Mutating a nanobody against a PAAR domain protein

The target was a PAAR domain-containing protein from Enterobacteriaceae, or possibly one domain of it. Its binding site spanned strands and loops, mixing nonpolar side chains with polar groups. All structures and binding effects described here were computed, not measured.

Target sequence: MMRKILCAGDVPKTGGQVLPPSAATCLIGNRQAALIGGQAFCAACGQTGIIIKAGGPYRPRYPGGEGALEFDVLQCGCQPLPKLLVVTHNQAKVEDQNQGITD

Starting nanobody: QVQLVESGGGLVQAGGSLRLSCAASGRTSSIVKIGWFRQAPGKERDIVAAILLKYDITYYADSVKGRFTISRDNAKNTVYLQMNSLKPEDTAVYYCNADLLDEETGRLSRSWGQGTQVTVSS

Predicted structure:
């Protein structure tokens, strides 16, 4: 599945904000790409939480680790855990499954 | 460890203003978020406002947008909640909260103040 790269300033479905990563990634426009294990704030429960993988396992790799994608989830105080939504851009996408036959 | 001390609560007439303070001490460099929560009798503790300290990004519950302002004074390790146009439904114990990140382990933890009473009379 093609999924947008999650960036700082993107939002949990419950409201809030993805925070800039502390480790090196890349810029999508003027926003840092987010990491698995990075943080986001959830406005519904008022907690800062950890970004964890959901869906397909394949992620872009940055010097700071694996990149997060849209629809990854925020481990916070909510049940169910909220999905993370890309709202800062509509350009950068990656496949979350390895399609290693393509050039 | 982080200690949080709230102050500035009290009794005020509807339409009035109060400013709450949350003074942080201890390992304050571990704090990634300061939030204000409130709890009225018989109700759950609800988020009111938060500030994401590294980025100065703020959030407000819909019930307080336009009336309350969260701010910080880095020199004093203090976060403020300016409460304007107060209503009787704002009556609650207000708690300061901190989310702490241990960057070595990646663990998040939470710290709470003891609370300060705000009472808004009609």
């Amino acid at each position: 599945m093609m999924r947008k790269i999650l960036c700082a300033g993107d939002v949990p479905k419950t409201g809030g904000q993805v925070l800039p990563p502390s480790a090196a990634t890349c810029l999508i426009g003027n926003r840092q790409a987010a990491l698995i294990g990075g943080q986001a704030f959830c406005a519904a429960c008022g907690q800062t939480g950890i970004i964890i993988k959901a869906g397909g396992p394949y992620r872009p790799r940055y010097p700071g680790g694996e990149g997060a994608l849209e629809f990854d989830v925020l481990q916070c105080g909510c049940q169910p855990l909220p999905k993370l939504l890309v709202v800062t851009h509509n350009q950068a996408k990656v496949e979350d499954q390895n399609q290693g036959i393509t050039d | 460890q982080v200690q949080l001390v709230e102050s500035g609560g009290g009794l005020v007439q509807a339409g009035g203003s109060l400013r709450l303070s949350c003074a942080a001490s201890g390992r304050t460099s571990s704090i990634v978020k300061i939030g204000w929560f409130r709890q009225a009798p018989g109700k759950e503790r609800d988020i009111v406002a938060a500030i994401l300290l590294k980025y100065d990004i703020t959030y407000y519950a819909d019930s307080v947008k336009g009336r309350f302002t969260i701010s910080r004074d880095n020199a004093k390790n203090t976060v403020y909640l300016q409460m304007n146009s107060l209503k009787p439904e704002d009556t609650a114990v207000y708690y300061c909260n901190a989310d702490l990140l241990d960057e070595e382990t990646g663990r998040l933890s939470r710290s709470w103040g003891q609370g300060t009473q705000v009472t808004v009379s009609s």

Numbering is sequential along each chain, and residues belong to the nanobody unless labeled as the target's. At the start, K33, A50, L52 and Y59 gathered around target F41, and the CDR2 loop also met target Q17, L19 and P20. Framework residues F37 and I47 lay against target G46, while CDR3 covered target Q47 through I50. Each round mutated the best design so far, called the parent.

Round 1 tried L52M+Y59M. Both original residues touched target F41, and L52 also met target L19. The prediction was a large loss in affinity. No reliable binding pose emerged, perhaps because flexible methionines defined the surface poorly.

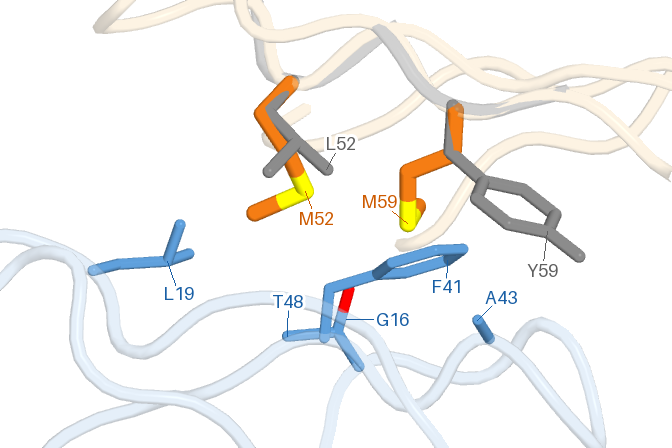
L52M+Y59M overlaid on the parent's pose near target L19 and F41, with old side chains gray, new ones orange and target residues blue. These views use one predicted model apiece and draw its polar contacts as dashes; the text counts only contacts that most of the models share.

In round 2, Y59L+R110M changed residues resting on target F41 and Q47, respectively. Versus the parent, it was predicted to bind far worse. Its placement was uncertain, and losing either the ring or the charge could have been responsible.

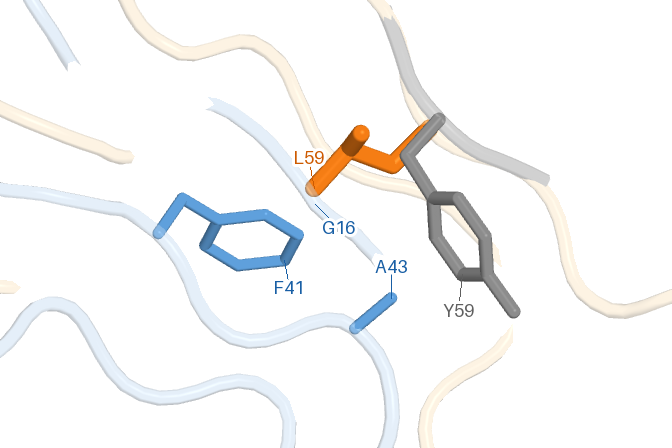
Y59L overlaid on the parent's pose near target F41 and A43.

Round 3 made K54E+D56G at CDR2 positions lacking steady target contact. The pair was computed to underperform the parent badly, with no dependable pose. Contacts did not explain this, although glycine may have loosened the loop.

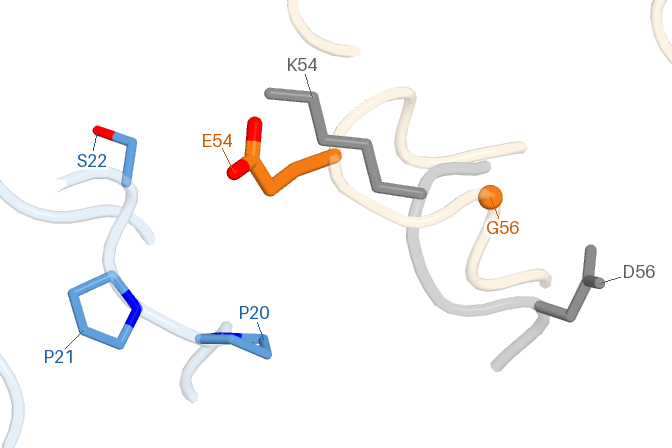
K54E+D56G near target P20, P21 and S22.

Round 4 tested L101I+R110K, where L101 grazed target Q39 and R110 leaned on target Q47. The modeled result was a steep drop in affinity. The complex was left undefined, suggesting that shape mattered even when hydrophobicity and charge were conserved.

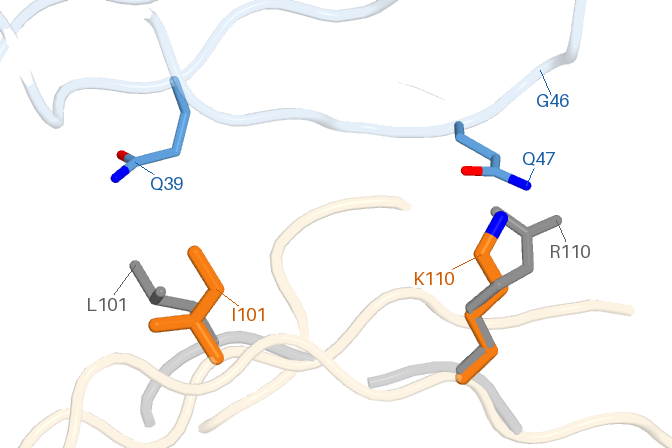
L101I+R110K overlaid on the parent's pose near target Q39 and Q47.

Round 5 introduced L52F+Y59W, again changing two neighbors of target F41. Versus the parent, it was predicted to bind better, and both mutations were carried forward. F52 kept target L19 and F41, while W59 touched target F41 and reached target A43. Elsewhere, I47 gained contact with target F41, and I57 with target P20. Larger aromatic faces probably filled this nonpolar patch more fully, though neither mutation could be credited alone.

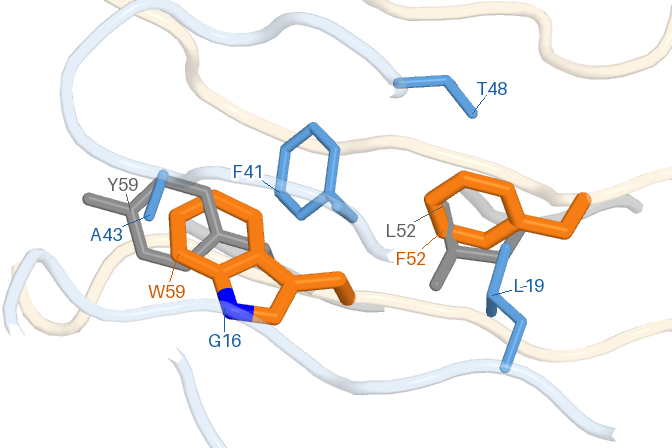
L52F+Y59W near target L19, F41 and A43.

In round 6, W59L+D99Q replaced the tryptophan on target F41 and A43 and the aspartate hydrogen-bonded to target T48's backbone and side chain. Its computed standing fell far below the parent's, without a trustworthy pose. Leucine offered less surface, and the longer glutamine may have misaligned those bonds.

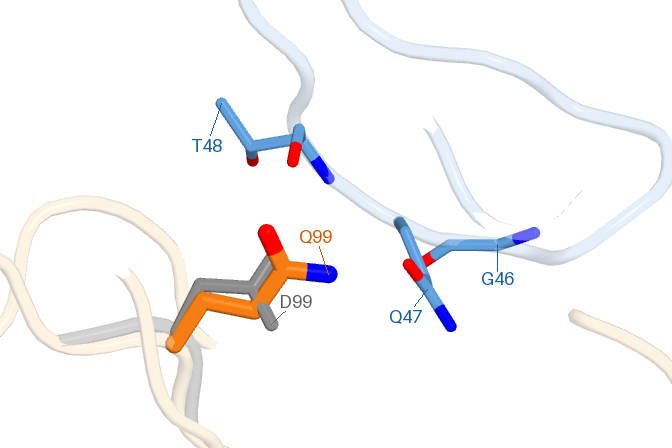
D99Q overlaid on the parent's pose near target T48.

Round 7 applied A50V+W59R to two residues touching target F41. The prediction pointed to a large loss in affinity and gave no clear arrangement. Valine may have crowded the patch, or arginine's charge may have suited it poorly.

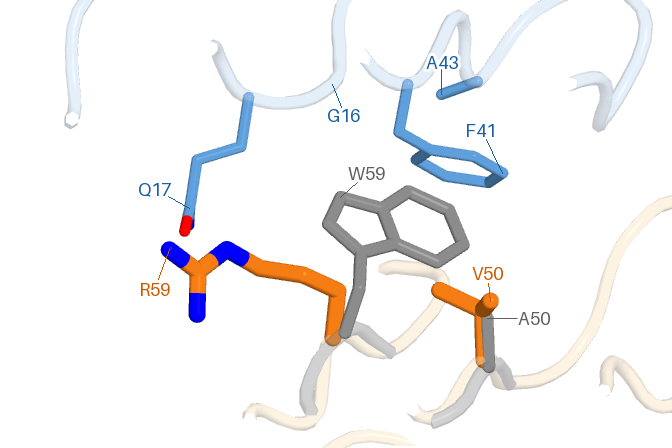
A50V+W59R overlaid on the parent's pose near target F41 and A43.

Round 8 tried K33H+L101F. K33, in CDR1, hydrogen-bonded to the backbone of target G46, and L101 brushed target Q39. Compared with the parent, the variant was expected to bind far worse. H33 touched target F41 and bonded to target T48, while F101 only skimmed target Q39 and I50. V32 and W59 picked up target T48 and G16, respectively, but D99 lost its bond to the target T48 side chain. The added contacts apparently could not replace the original hydrogen bonds.

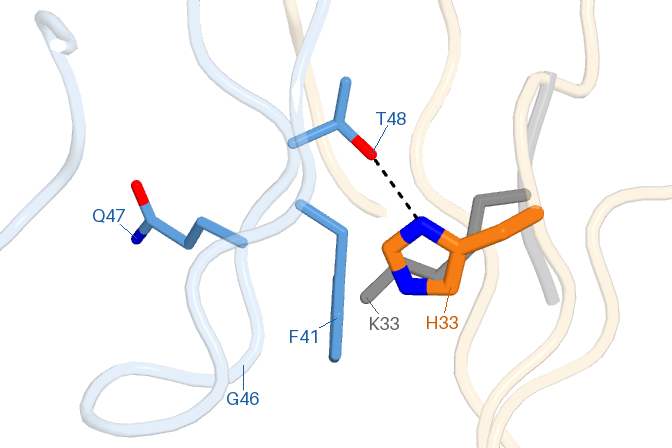
K33H near target F41, G46 and T48.

In round 9, F52M+L108P replaced the ring on target L19 and F41 and the leucine along target T48, G49 and I50. It was predicted to underperform the parent greatly and could not be placed reliably. Ring loss or proline's restricted backbone were plausible causes.

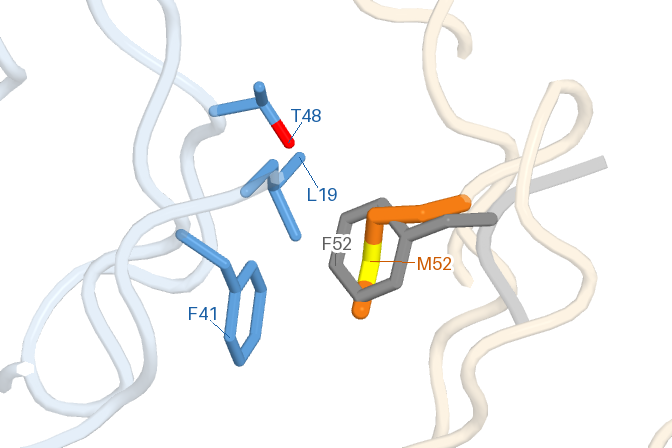
F52M near target L19 and F41.

Round 10 made Y55F+L108Y, where Y55 touched target P20 and L108 covered target T48 through I50. The modeled result was a loss in affinity. F55 met target L19 and P20, but Y108 left the leucine's site for target Q47, suggesting that its ring fitted that site poorly.

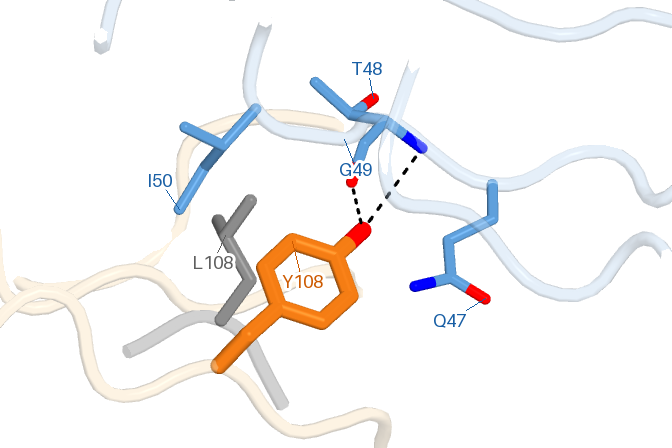
L108Y near target Q47, T48 and I50.

Round 11 combined F52L+R110T, altering the contact with target L19 and F41 and that with target Q47. Versus the parent, predicted binding was far weaker, with no settled pose. Leucine had served in the starting design, so shortening R110 may well have contributed.

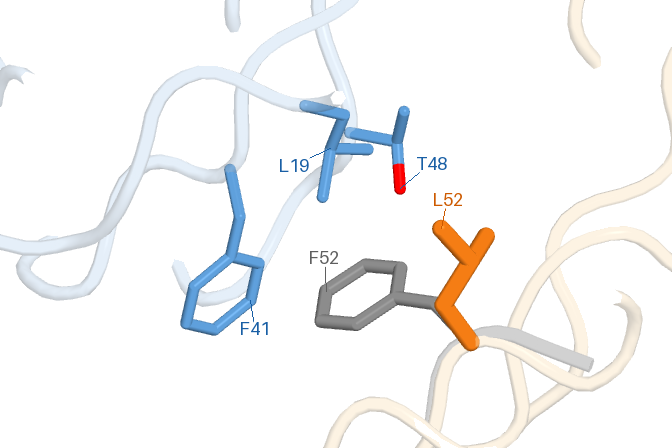
F52L overlaid on the parent's pose near target L19 and F41.

In round 12, D99P+R110T changed the partners of target T48 and Q47. The pair ranked far behind the parent in computed binding. No convincing complex formed, possibly because proline could not reproduce the aspartate's hydrogen bonds and threonine lacked arginine's reach.

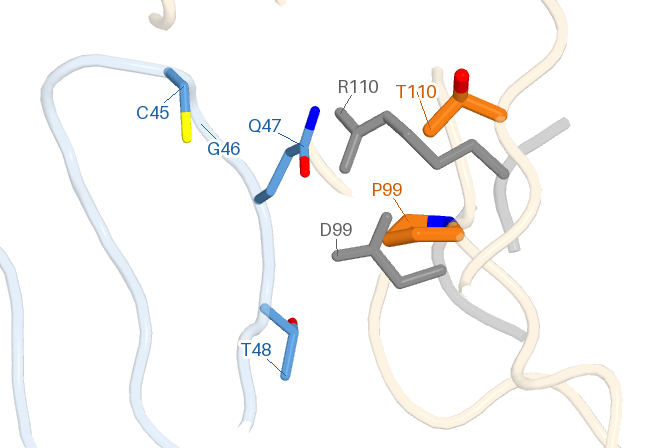
D99P+R110T overlaid on the parent's pose near target Q47 and T48.

Round 13 tested F52N+L108R at the contacts with target L19 and F41 and with target T48 through I50. The prediction was a severe loss in affinity, with the orientation unresolved. Burying polar groups at these nonpolar contacts was probably costly.

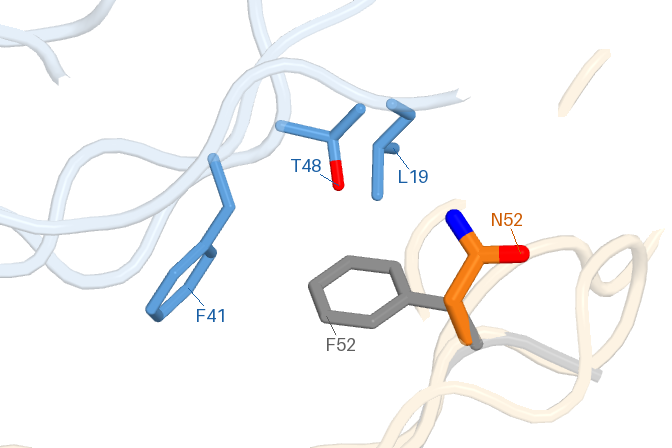
F52N overlaid on the parent's pose near target L19 and F41.

Round 14 made F52T+Y55M, replacing rings that together covered target L19, P20 and F41. Against the parent, it was modeled to bind far worse. It found no secure position, perhaps for want of broad packing surfaces in CDR2.

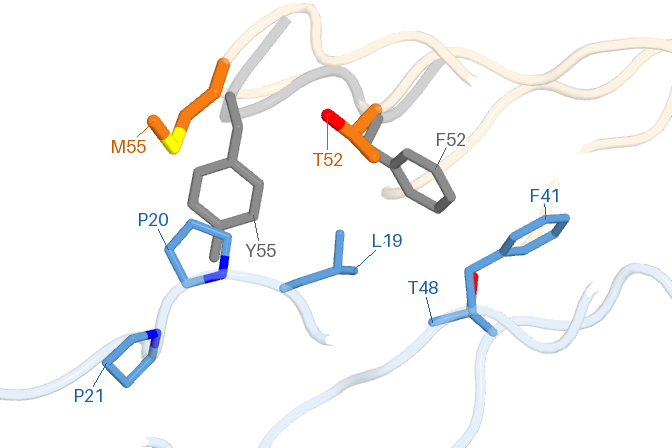
F52T+Y55M overlaid on the parent's pose near target L19, P20 and F41.

In round 15, K33L+I57T changed the lysine bonded to target G46 and the isoleucine on target P20. It was expected to trail the parent widely, and its pose was doubtful. Leucine's side chain cannot donate a hydrogen bond and threonine offers less nonpolar surface, so either could have hurt.

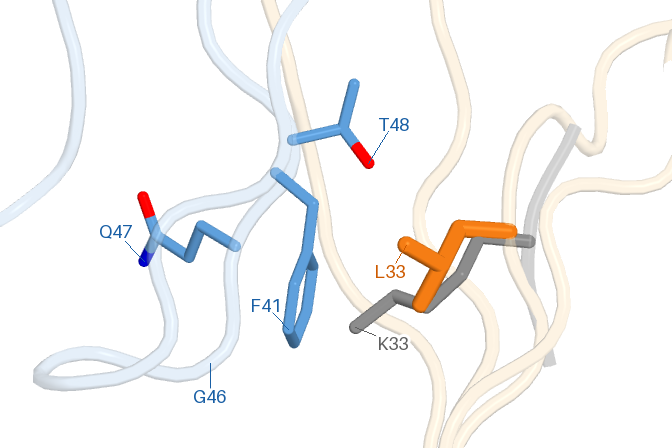
K33L near target F41 and G46.

Round 16 introduced G106N+L108M in CDR3. G106 had no stable contact, while L108 lay along target T48 through I50. The prediction was a gain in affinity, and this variant became the parent. N106 hydrogen-bonded to the backbone of target G37, and M108 retained target T48 and I50. The pair probably added a polar anchor while preserving nonpolar packing.

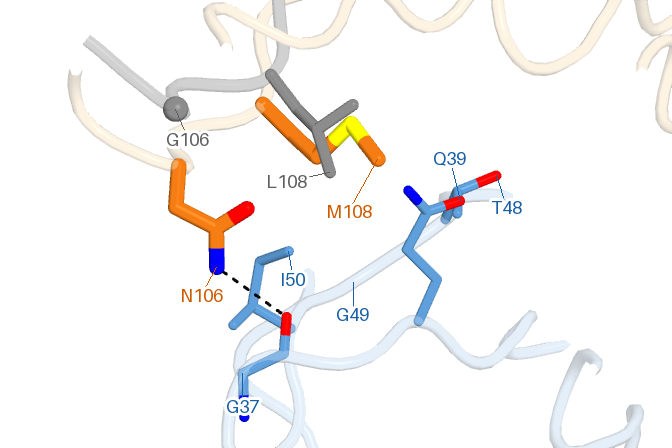
G106N+L108M near target G37, T48 and I50.

Round 17 tried the reversions F52L+N106G, removing the ring on target L19 and F41 and the amide bonded to target G37. Versus the parent, it was predicted to bind far worse. L52 reached only target L19, and G106 made no lasting contact. Both losses may have mattered, but their shares could not be separated.

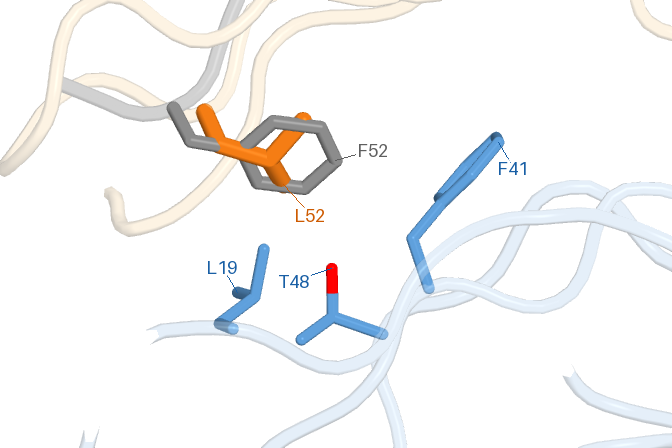
F52L near target L19 and F41.

In round 18, K33A+F52I replaced the lysine bonded to target G46 and the ring on target L19 and F41. It underperformed the parent in computed binding. I52 kept both partners, but A33 merely grazed target T48. I47 also lost target F41, and I57 lost target P20. The missing bond and looser packing were likely reasons.

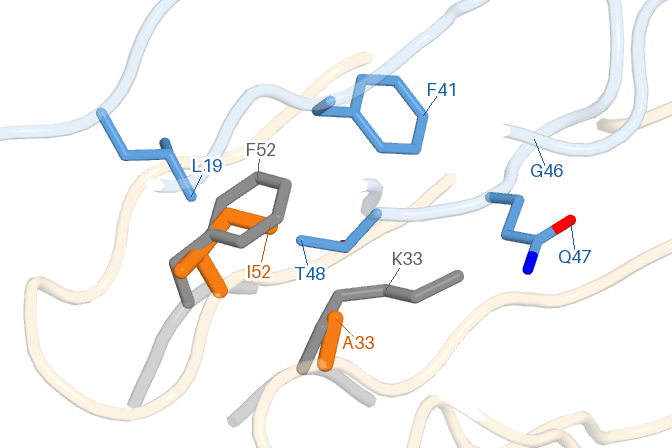
K33A+F52I near target L19, F41, G46 and T48.

Round 19 made K54E+Y55W. K54 brushed target S22, while Y55 rested on target P20 and hydrogen-bonded to its backbone. The modeled result was a gain in affinity, and both mutations were kept. W55 gave up that bond but covered target L19 and P20, while E54 had no steady contact. Broader packing was a plausible cause, although a charge effect could not be excluded. The tolerance of E54 here also cast suspicion on D56G in round 3.

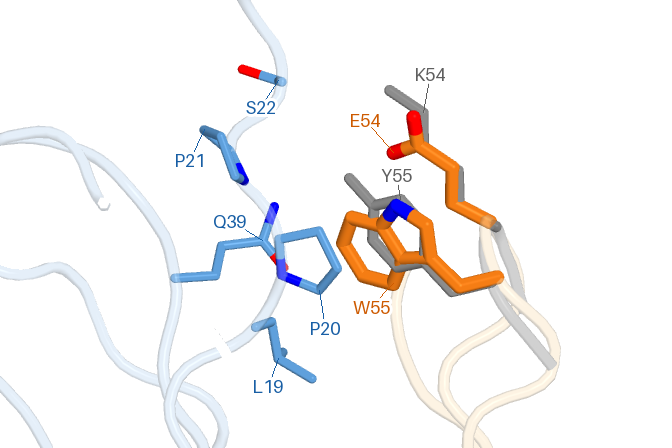
K54E+Y55W near target L19, P20 and S22.

The best design overall carried L52F+K54E+Y55W+Y59W+G106N+L108M. It had a confidently modeled interface and was predicted to bind far better than the start.

Final nanobody: QVQLVESGGGLVQAGGSLRLSCAASGRTSSIVKIGWFRQAPGKERDIVAAIFLEWDITWYADSVKGRFTISRDNAKNTVYLQMNSLKPEDTAVYYCNADLLDEETNRMSRSWGQGTQVTVSS

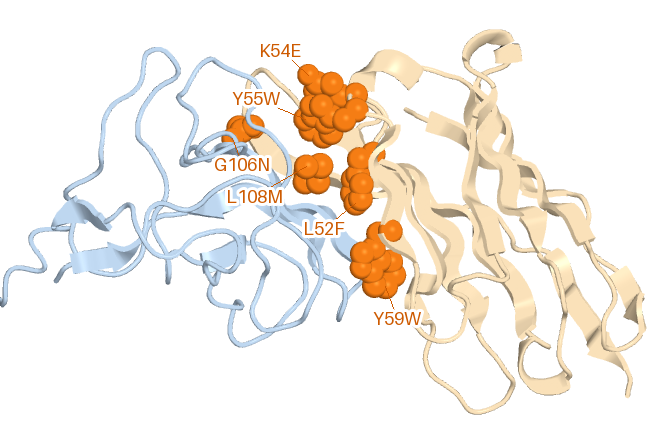
The final complex, with the target pale blue, the nanobody pale orange and side chains differing from the start as orange spheres.

For this target, the predictions favored aromatic side chains over the nonpolar patch: F52 on target L19 and F41, W55 on target L19 and P20, and W59 on target F41 and A43. A small A50 and nonpolar F37, I47 and I57 completed the packing. They also favored polar side chains able to bond to the target's backbone, with K33 reaching target G46, D99 target T48 and N106 target G37. A flexible, nonpolar M108 finished against target Q39 and T48, and the long R110 against target Q47.

The predictions disfavored variants with smaller or polar replacements for the rings at 52 and 59, with tyrosine, proline or arginine at 108, or with substitutions of K33, D99 or R110. Because every round changed two residues, these preferences for single positions remained inferences.